How does a small protein grip a surface that is crowded with negative charge but also has greasy patches? Each acidic side chain must give up some water to meet a partner, and the nonpolar groups nearby need different company. That is the problem posed by this site on the HXTX phosphoesterase from Haloferacales, and the binder here is a nanobody. All structures and binding effects below are computed estimates that only experiments could confirm.

Target sequence: MRNTTLFFRSPESVSVYSLNVPVPGGVRRLASELHPRLTAFDTVRDRHTLVAKRLGDDSLDRHRERLRLPLRDVSPFEARVTEIDFFERPTKGSAPVVYLVVESPGLFALHDRLCEEFGSIDGLEGDDYVPHVTLARGGTLEDAEALAALDIDPVTWTVSTLDLWNGKFRESAATLRLR

Starting nanobody: QVQLVESGGGLVQAGDSLRLSCAASGRSFSNYIIGWFRQALGKEREFVAVIHWMRGKTYYTDSVKGRFTISRDNAKNTVYLQMNSLKPEDTAVYYCARGEPSLWSNADNPEDYEYWGQGTQVTVSS

Computed backbone of the complex, before any changes:
Amino acid sequence: MRNTTLFFRSPESVSVYSLNVPVPGGVRRLASELHPRLTAFDTVRDRHTLVAKRLGDDSLDRHRERLRLPLRDVSPFEARVTEIDFFERPTKGSAPVVYLVVESPGLFALHDRLCEEFGSIDGLEGDDYVPHVTLARGGTLEDAEALAALDIDPVTWTVSTLDLWNGKFRESAATLRLR
Amino acid sequence: QVQLVESGGGLVQAGDSLRLSCAASGRSFSNYIIGWFRQALGKEREFVAVIHWMRGKTYYTDSVKGRFTISRDNAKNTVYLQMNSLKPEDTAVYYCARGEPSLWSNADNPEDYEYWGQGTQVTVSS
Repeated sequence: MRNTTLFFRSPESVSVYSLNVPVPGGVRRLASELHPRLTAFDTVRDRHTLVAKRLGDDSLDRHRERLRLPLRDVSPFEARVTEIDFFERPTKGSAPVVYLVVESPGLFALHDRLCEEFGSIDGLEGDDYVPHVTLARGGTLEDAEALAALDIDPVTWTVSTLDLWNGKFRESAATLRLR
Repeated sequence: QVQLVESGGGLVQAGDSLRLSCAASGRSFSNYIIGWFRQALGKEREFVAVIHWMRGKTYYTDSVKGRFTISRDNAKNTVYLQMNSLKPEDTAVYYCARGEPSLWSNADNPEDYEYWGQGTQVTVSS
């Protein structure tokens, strides 16, 4: 663990972490192609994430240890981006939120397994979980509806690694391989 | 623009079966929670059944468990309510509703649904 000189708190640094599915190049290219249509929105994402589970505040080492058993028997699985949709009433931040819909039975199974270990956040996790890749937020419902009406070419990929994502620094702190 | 249209209601005898349909025009149901509610004369609208958008998970009010089955056909953009062993107390106007995919934990609360159909009458005579 890299620590001490960058952190002046306890011997073990604490940050907000999530476990993310790496967004593949095909999905990032799709988002880039959509960018001209996203400029009408207040905020356009330039770094795309796909959250599998929020882990909360703890050290990197503590999260890595707690993830060992839940991930032990998780095999690689498929994920697929199929369409654009939007949330009208996001739990936080400006509305609407325009996103790419993610279809993945394996991701739901992974999420549920992680909820058993880490608990679930009402309205965001467990049976409320909606896997998605945010594109933009803040703007008119008409613009969001116009985006959602577009047909996109689906992107399918195999999830074989996960990122232990540091939300504070917006970076991957570790990569975890699925067996 | 989302519009929901219920159909399949009617007058039947106790013990009969009916299948209600909820068809959406416009945008697909495939990413949304779909619920059935009912309102008997002089009563408040009550939850009947709900189906999850991805998991195939369903939930029913106690009075209809084992008799009613909710299902969906995403290719037809339609959700069904199969109602077996109907009783006079099932008499009501039946409504379908569409909610955002994160609604599941409150899916039995009609106030949380954004889009509603106009309803179809089911009358069960004894």

Residues are numbered sequentially along each chain, with no antibody scheme. At the start, the nanobody's CDR1 loop meets the target strand carrying E83 and D85, CDR2 reaches the target's helical F108 and D112, and CDR3 lies against its loop residues E88, R89, D127, D128 and V130. Each round changes the best design so far, called the reference, and is judged against it.

The first round changes S to P at position 105, in CDR3. Predicted binding is sharply reduced, and the variant finds no reliable pose. The serine hydrogen-bonds to the target's D128 through both backbone and side chain. Proline has neither an amide hydrogen nor a hydroxyl to offer, which probably explains the loss.

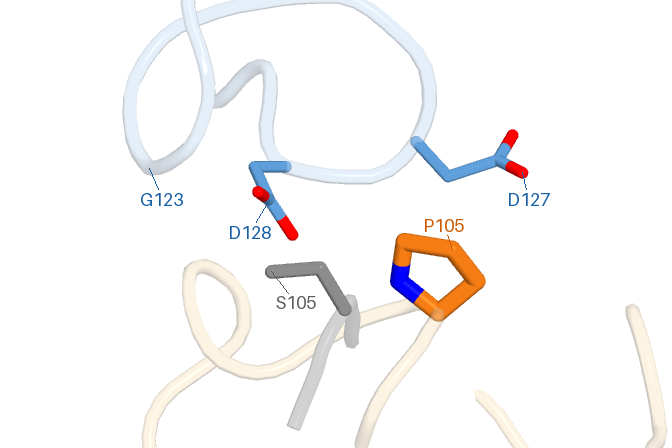
S to P at position 105, laid onto the reference pose near the target's G123, D127 and D128, with the old side chain gray, the new one orange and target residues blue. Each close-up shows one of several predicted models, with close polar atoms joined by dashes; some don't hold up in repeat predictions, and the text doesn't count them.

Next comes W to F at position 104, also in CDR3. This is expected to enhance affinity, and it becomes the reference. Like tryptophan, phenylalanine rests against the target's D127 and keeps a backbone hydrogen bond to D128. Elsewhere, the binder's N31 trades the target's E83 for Y99, while its H52 and W53 let go of the target's D127 and F108, respectively. The smaller ring may let the loops settle differently.

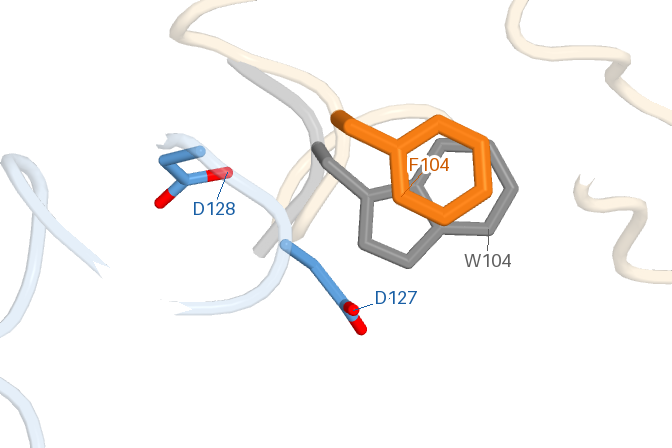
W to F at position 104, beside the target's D127 and D128.

In CDR1, F to T at position 29 is predicted to diminish binding greatly, leaving the pose uncertain. The phenylalanine has no lasting contact with the target, so interface contacts do not explain this. An aromatic residue here often tucks into the nanobody and supports the loop, a job threonine may be too small for.

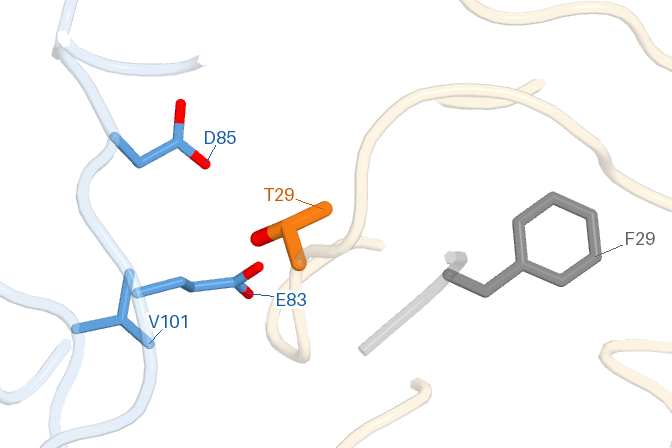
F to T at position 29, laid onto the reference pose near the target's E83, D85 and V101.

With K to R at position 57, in CDR2, the nanobody is predicted to bind much more weakly. Arginine preserves the lysine's packing and salt bridge with the target's D127, and adds a bridge to its D112. The binder's E100 also ends up near the target's like-charged E88. These contacts do not readily account for so large a drop, a reminder that an extra salt bridge guarantees nothing.

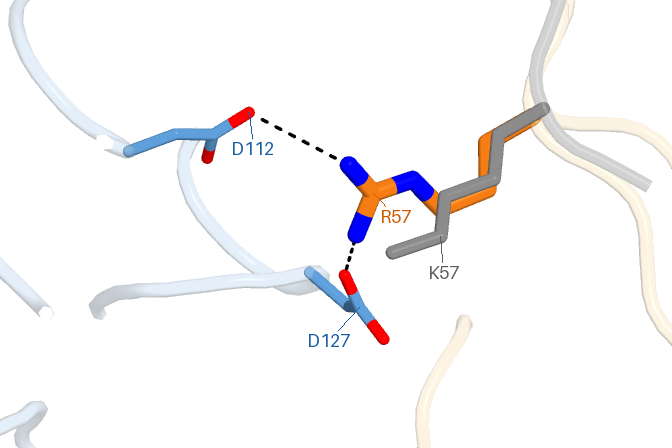
K to R at position 57, with the target's D112 and D127.

Changing M to R at position 54, in the same loop, is expected to reduce affinity severely, and no dependable pose emerges. Methionine lies against the target's E103 and F108. Although arginine might seem a natural partner for the glutamate, this spot probably suits a flexible nonpolar chain better than a bulky charge.

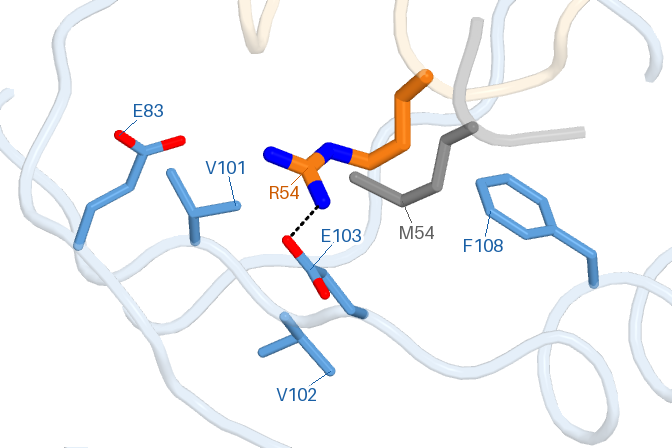
M to R at position 54, among the target's E83, V101, V102, E103 and F108.

Back in CDR1, the change is R to S at position 27. Predicted binding falls steeply, and the placement becomes unreliable. In the reference, arginine forms salt bridges with the target's E83 and D85 and a hydrogen bond to the backbone of I84. Short, neutral serine presumably cannot replace that reach or charge.

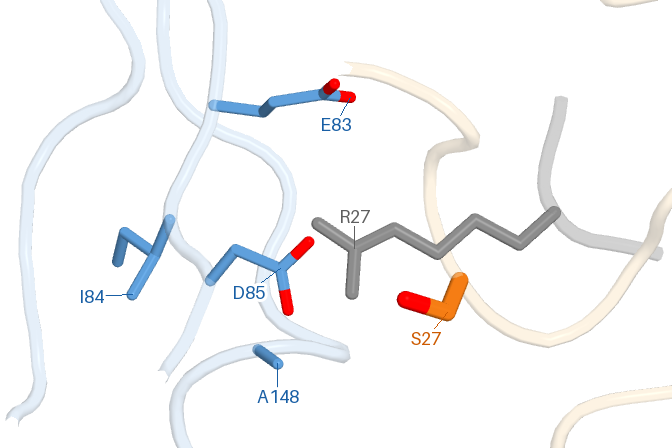
R to S at position 27, facing the target's E83, I84, D85 and A148.

For P to A at position 101, in CDR3, predicted binding is essentially unchanged, so the reference stays. Proline sits against the target's V130, whereas alanine only grazes it, along with D127 and D128. Other contacts shuffle: the binder's N31 shifts from the target's D85 and V101 toward V130, its S28 finds E83, and its R55 loses D127. The proline ring appears dispensable.

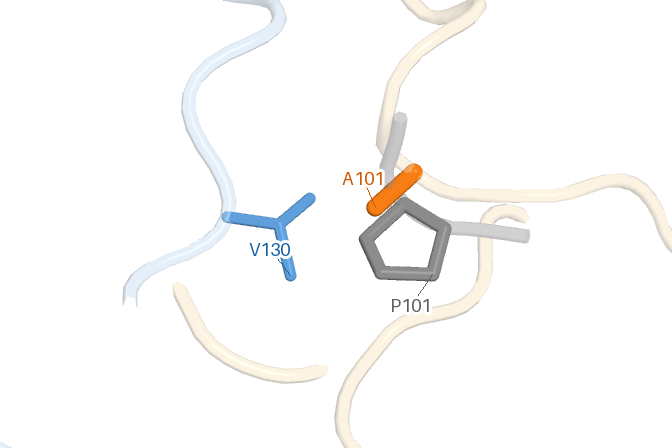
P to A at position 101, next to the target's V130.

At the same site, P to N at position 101 is predicted to weaken binding drastically, with no trustworthy pose. Since alanine is tolerated, losing the ring is unlikely to be the whole cause. More plausibly, a polar amide is a poor neighbor for the target's nonpolar V130.

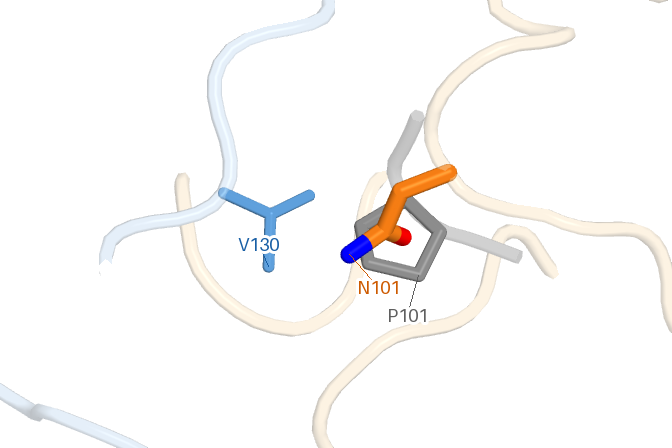
P to N at position 101, next to the target's V130.

The following round returns to S to P at position 105, now with F104 next door. Again the nanobody is predicted to bind far more weakly, and its pose is unresolved. The serine's hydrogen bonds to the target's D128 seem to matter with either aromatic neighbor.

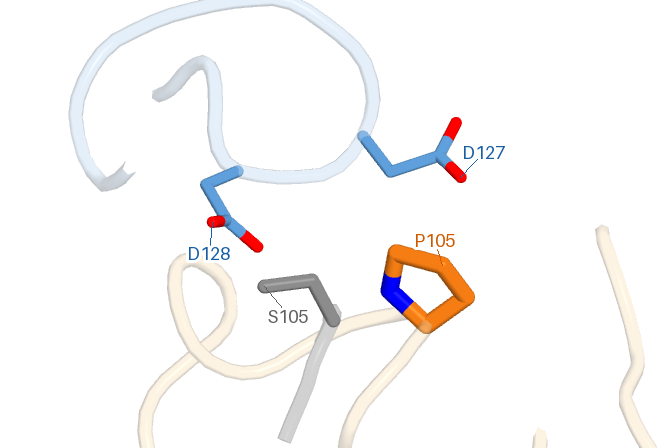
S to P at position 105, laid onto the reference pose by the target's D127 and D128.

N to S at position 31, in CDR1, arrives together with F to L at position 104. The pair is expected to reduce affinity greatly and yields no convincing pose. The asparagine had hydrogen-bonded to the target's D85 and Y99 while touching V101, and the phenylalanine had covered D127. A shorter polar side chain, a missing flat ring, or both could be responsible.

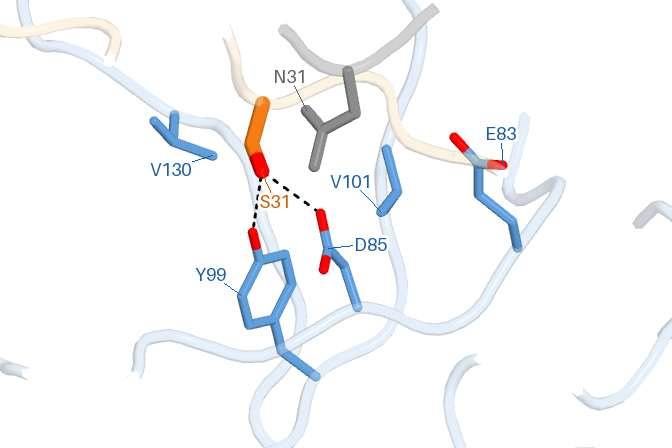
N to S at position 31, with the target's E83, D85, Y99, V101 and V130.

After R to H at position 55, in CDR2, predicted binding is reduced. Histidine still leans on the target's F108, but replaces arginine's salt bridges to D112 and D127 with a hydrogen bond to the D127 backbone. The binder's K57 picks up the target's D112, apparently without making up the difference. A long, reliably positive side chain seems better suited here.

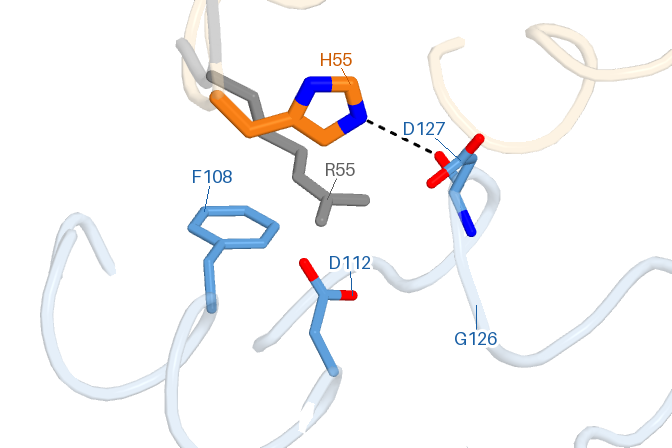
R to H at position 55, among the target's F108, D112, G126 and D127.

Then comes S to I at position 105, which is predicted to diminish binding sharply and leaves the pose in doubt. Unlike proline, isoleucine retains a backbone amide hydrogen, but it too lacks the hydroxyl. Together, these variants suggest that the target's D128 favors a small, polar partner.

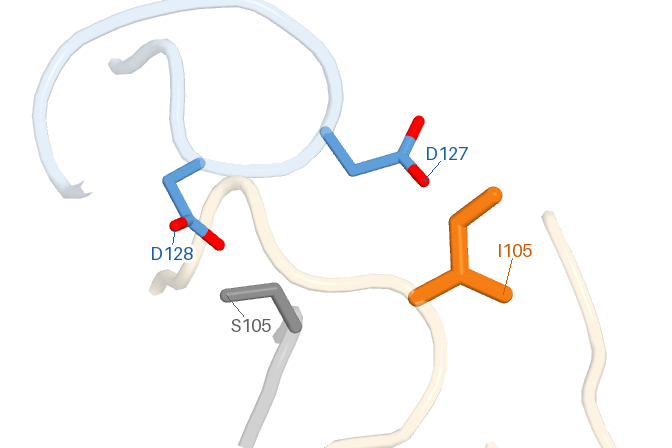
S to I at position 105, laid onto the reference pose by the target's D127 and D128.

At the end of CDR3, E to D at position 114 is combined with Y to G at position 115. Predicted binding is improved, and both changes enter the reference. The glutamate had bridged to the target's R89 while sitting close to its negative E88, and the shorter aspartate holds on to neither. Position 115 makes no persistent contact before or after. Relief of repulsion may help, although the binder's E100 now approaches E88, and neither change can be credited alone.

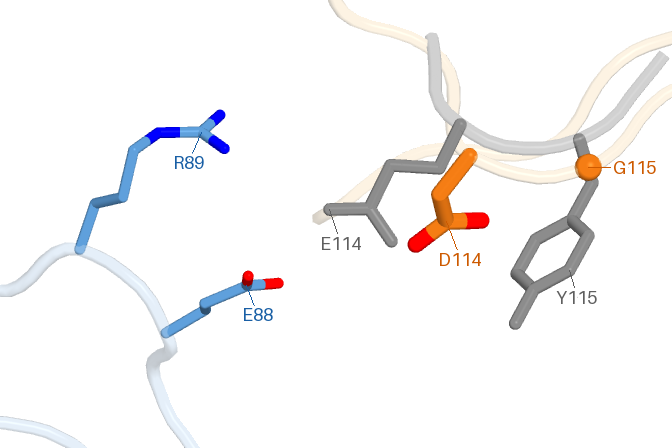
E to D at position 114 and Y to G at position 115, near the target's E88 and R89.

With N to T at position 31, the nanobody is predicted to bind much more weakly. Threonine keeps the hydrogen bond to the target's D85 and the contact with V101, but misses Y99. The binder's R27 also loses the target's E83 and the backbones of I84 and A148, while its D114 drifts toward E88. The branched side chain may disturb how CDR1 sits as a whole.

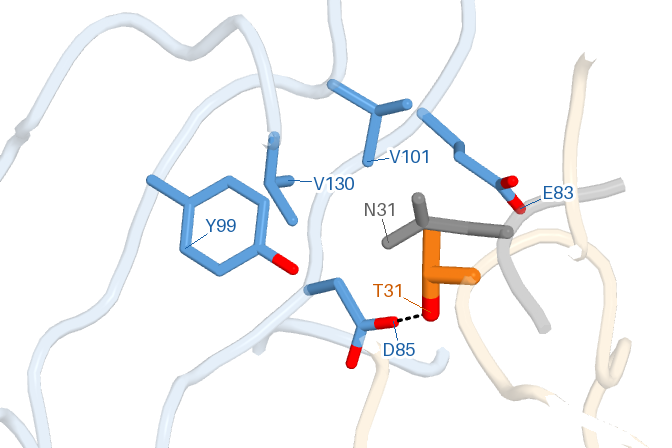
N to T at position 31, with the target's E83, D85, Y99, V101 and V130.

D to N at position 112, in the nanobody's CDR3, is predicted to boost binding and is carried forward. Neither side chain stays in touch with the target, so direct contacts offer no explanation. Removing a negative charge near an acidic surface could help, as could a subtle shift in the loop.

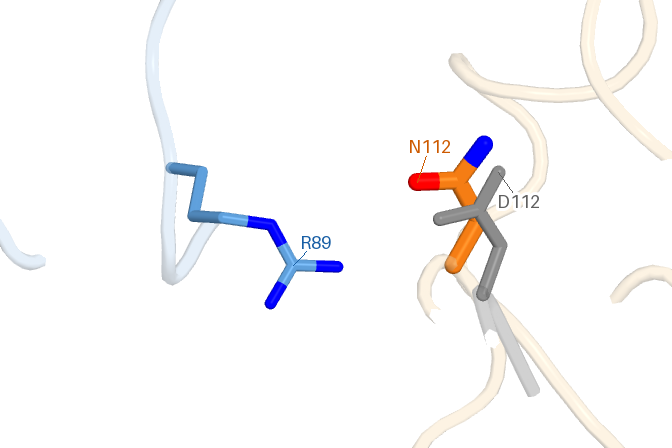
D to N at the nanobody's position 112, with the target's R89.

For K to L at position 57, expected affinity holds about level, and lysine stays. Leucine gives up the salt bridge to the target's D127 but still nestles against it. Given the arginine result, fit may matter more than charge here.

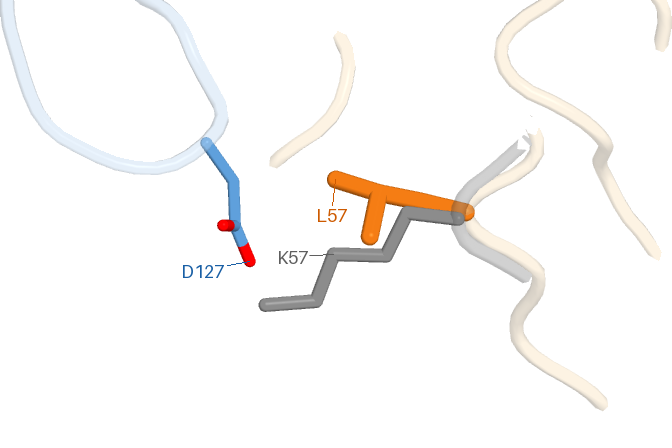
K to L at position 57, beside the target's D127.

E to Y at position 111, in CDR3, leaves predicted binding about the same and is not kept. Glutamate has no regular partner on the target, and tyrosine merely brushes R89. Removing an acidic residue evidently does not help everywhere.

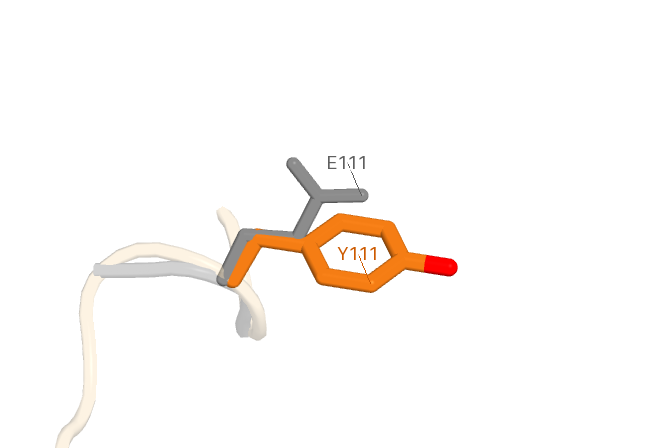
E to Y at position 111, with no target residue close enough to be drawn.

The best design overall therefore carries W to F at position 104, D to N at 112, E to D at 114 and Y to G at 115. It is predicted to bind far more tightly than the starting nanobody, with a confidently modelled interface.

Final nanobody: QVQLVESGGGLVQAGDSLRLSCAASGRSFSNYIIGWFRQALGKEREFVAVIHWMRGKTYYTDSVKGRFTISRDNAKNTVYLQMNSLKPEDTAVYYCARGEPSLFSNADNPENYDGWGQGTQVTVSS

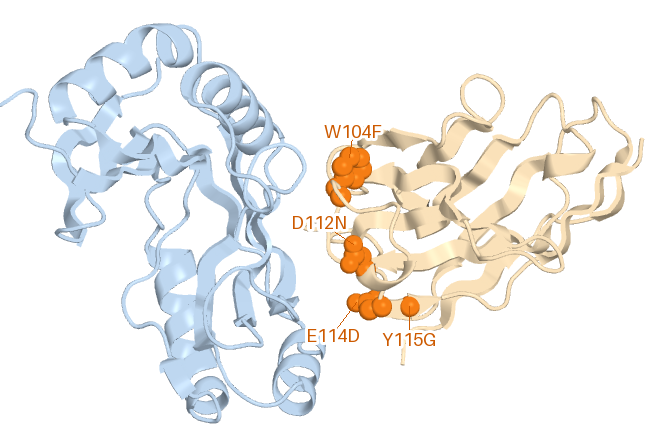
The final complex, with the target pale blue, the nanobody pale orange and side chains that differ from the start as orange spheres.

What does this target want? The predictions favor arginine at binder position 27 for the target's E83 and D85, and at 55 for its F108 and D112. They favor asparagine at 31 for the target's D85 and Y99, methionine at 54 against its E103 and F108, phenylalanine at 104 over its D127, and serine at 105 for its D128. Binder position 101 prefers something small and nonpolar beside the target's V130, position 57 accepts lysine or leucine, and F29 is worth keeping despite its lack of contacts.

Around the edge, the predictions favor neutral asparagine at binder position 112 and the aspartate and glycine pair at 114 and 115. They argue against arginine at 54 or 57, asparagine at 101, proline or isoleucine at 105, and shorter replacements for the binder's R27, N31 and R55. Even on this acidic surface, positive charge is predicted to pay off only where it fits.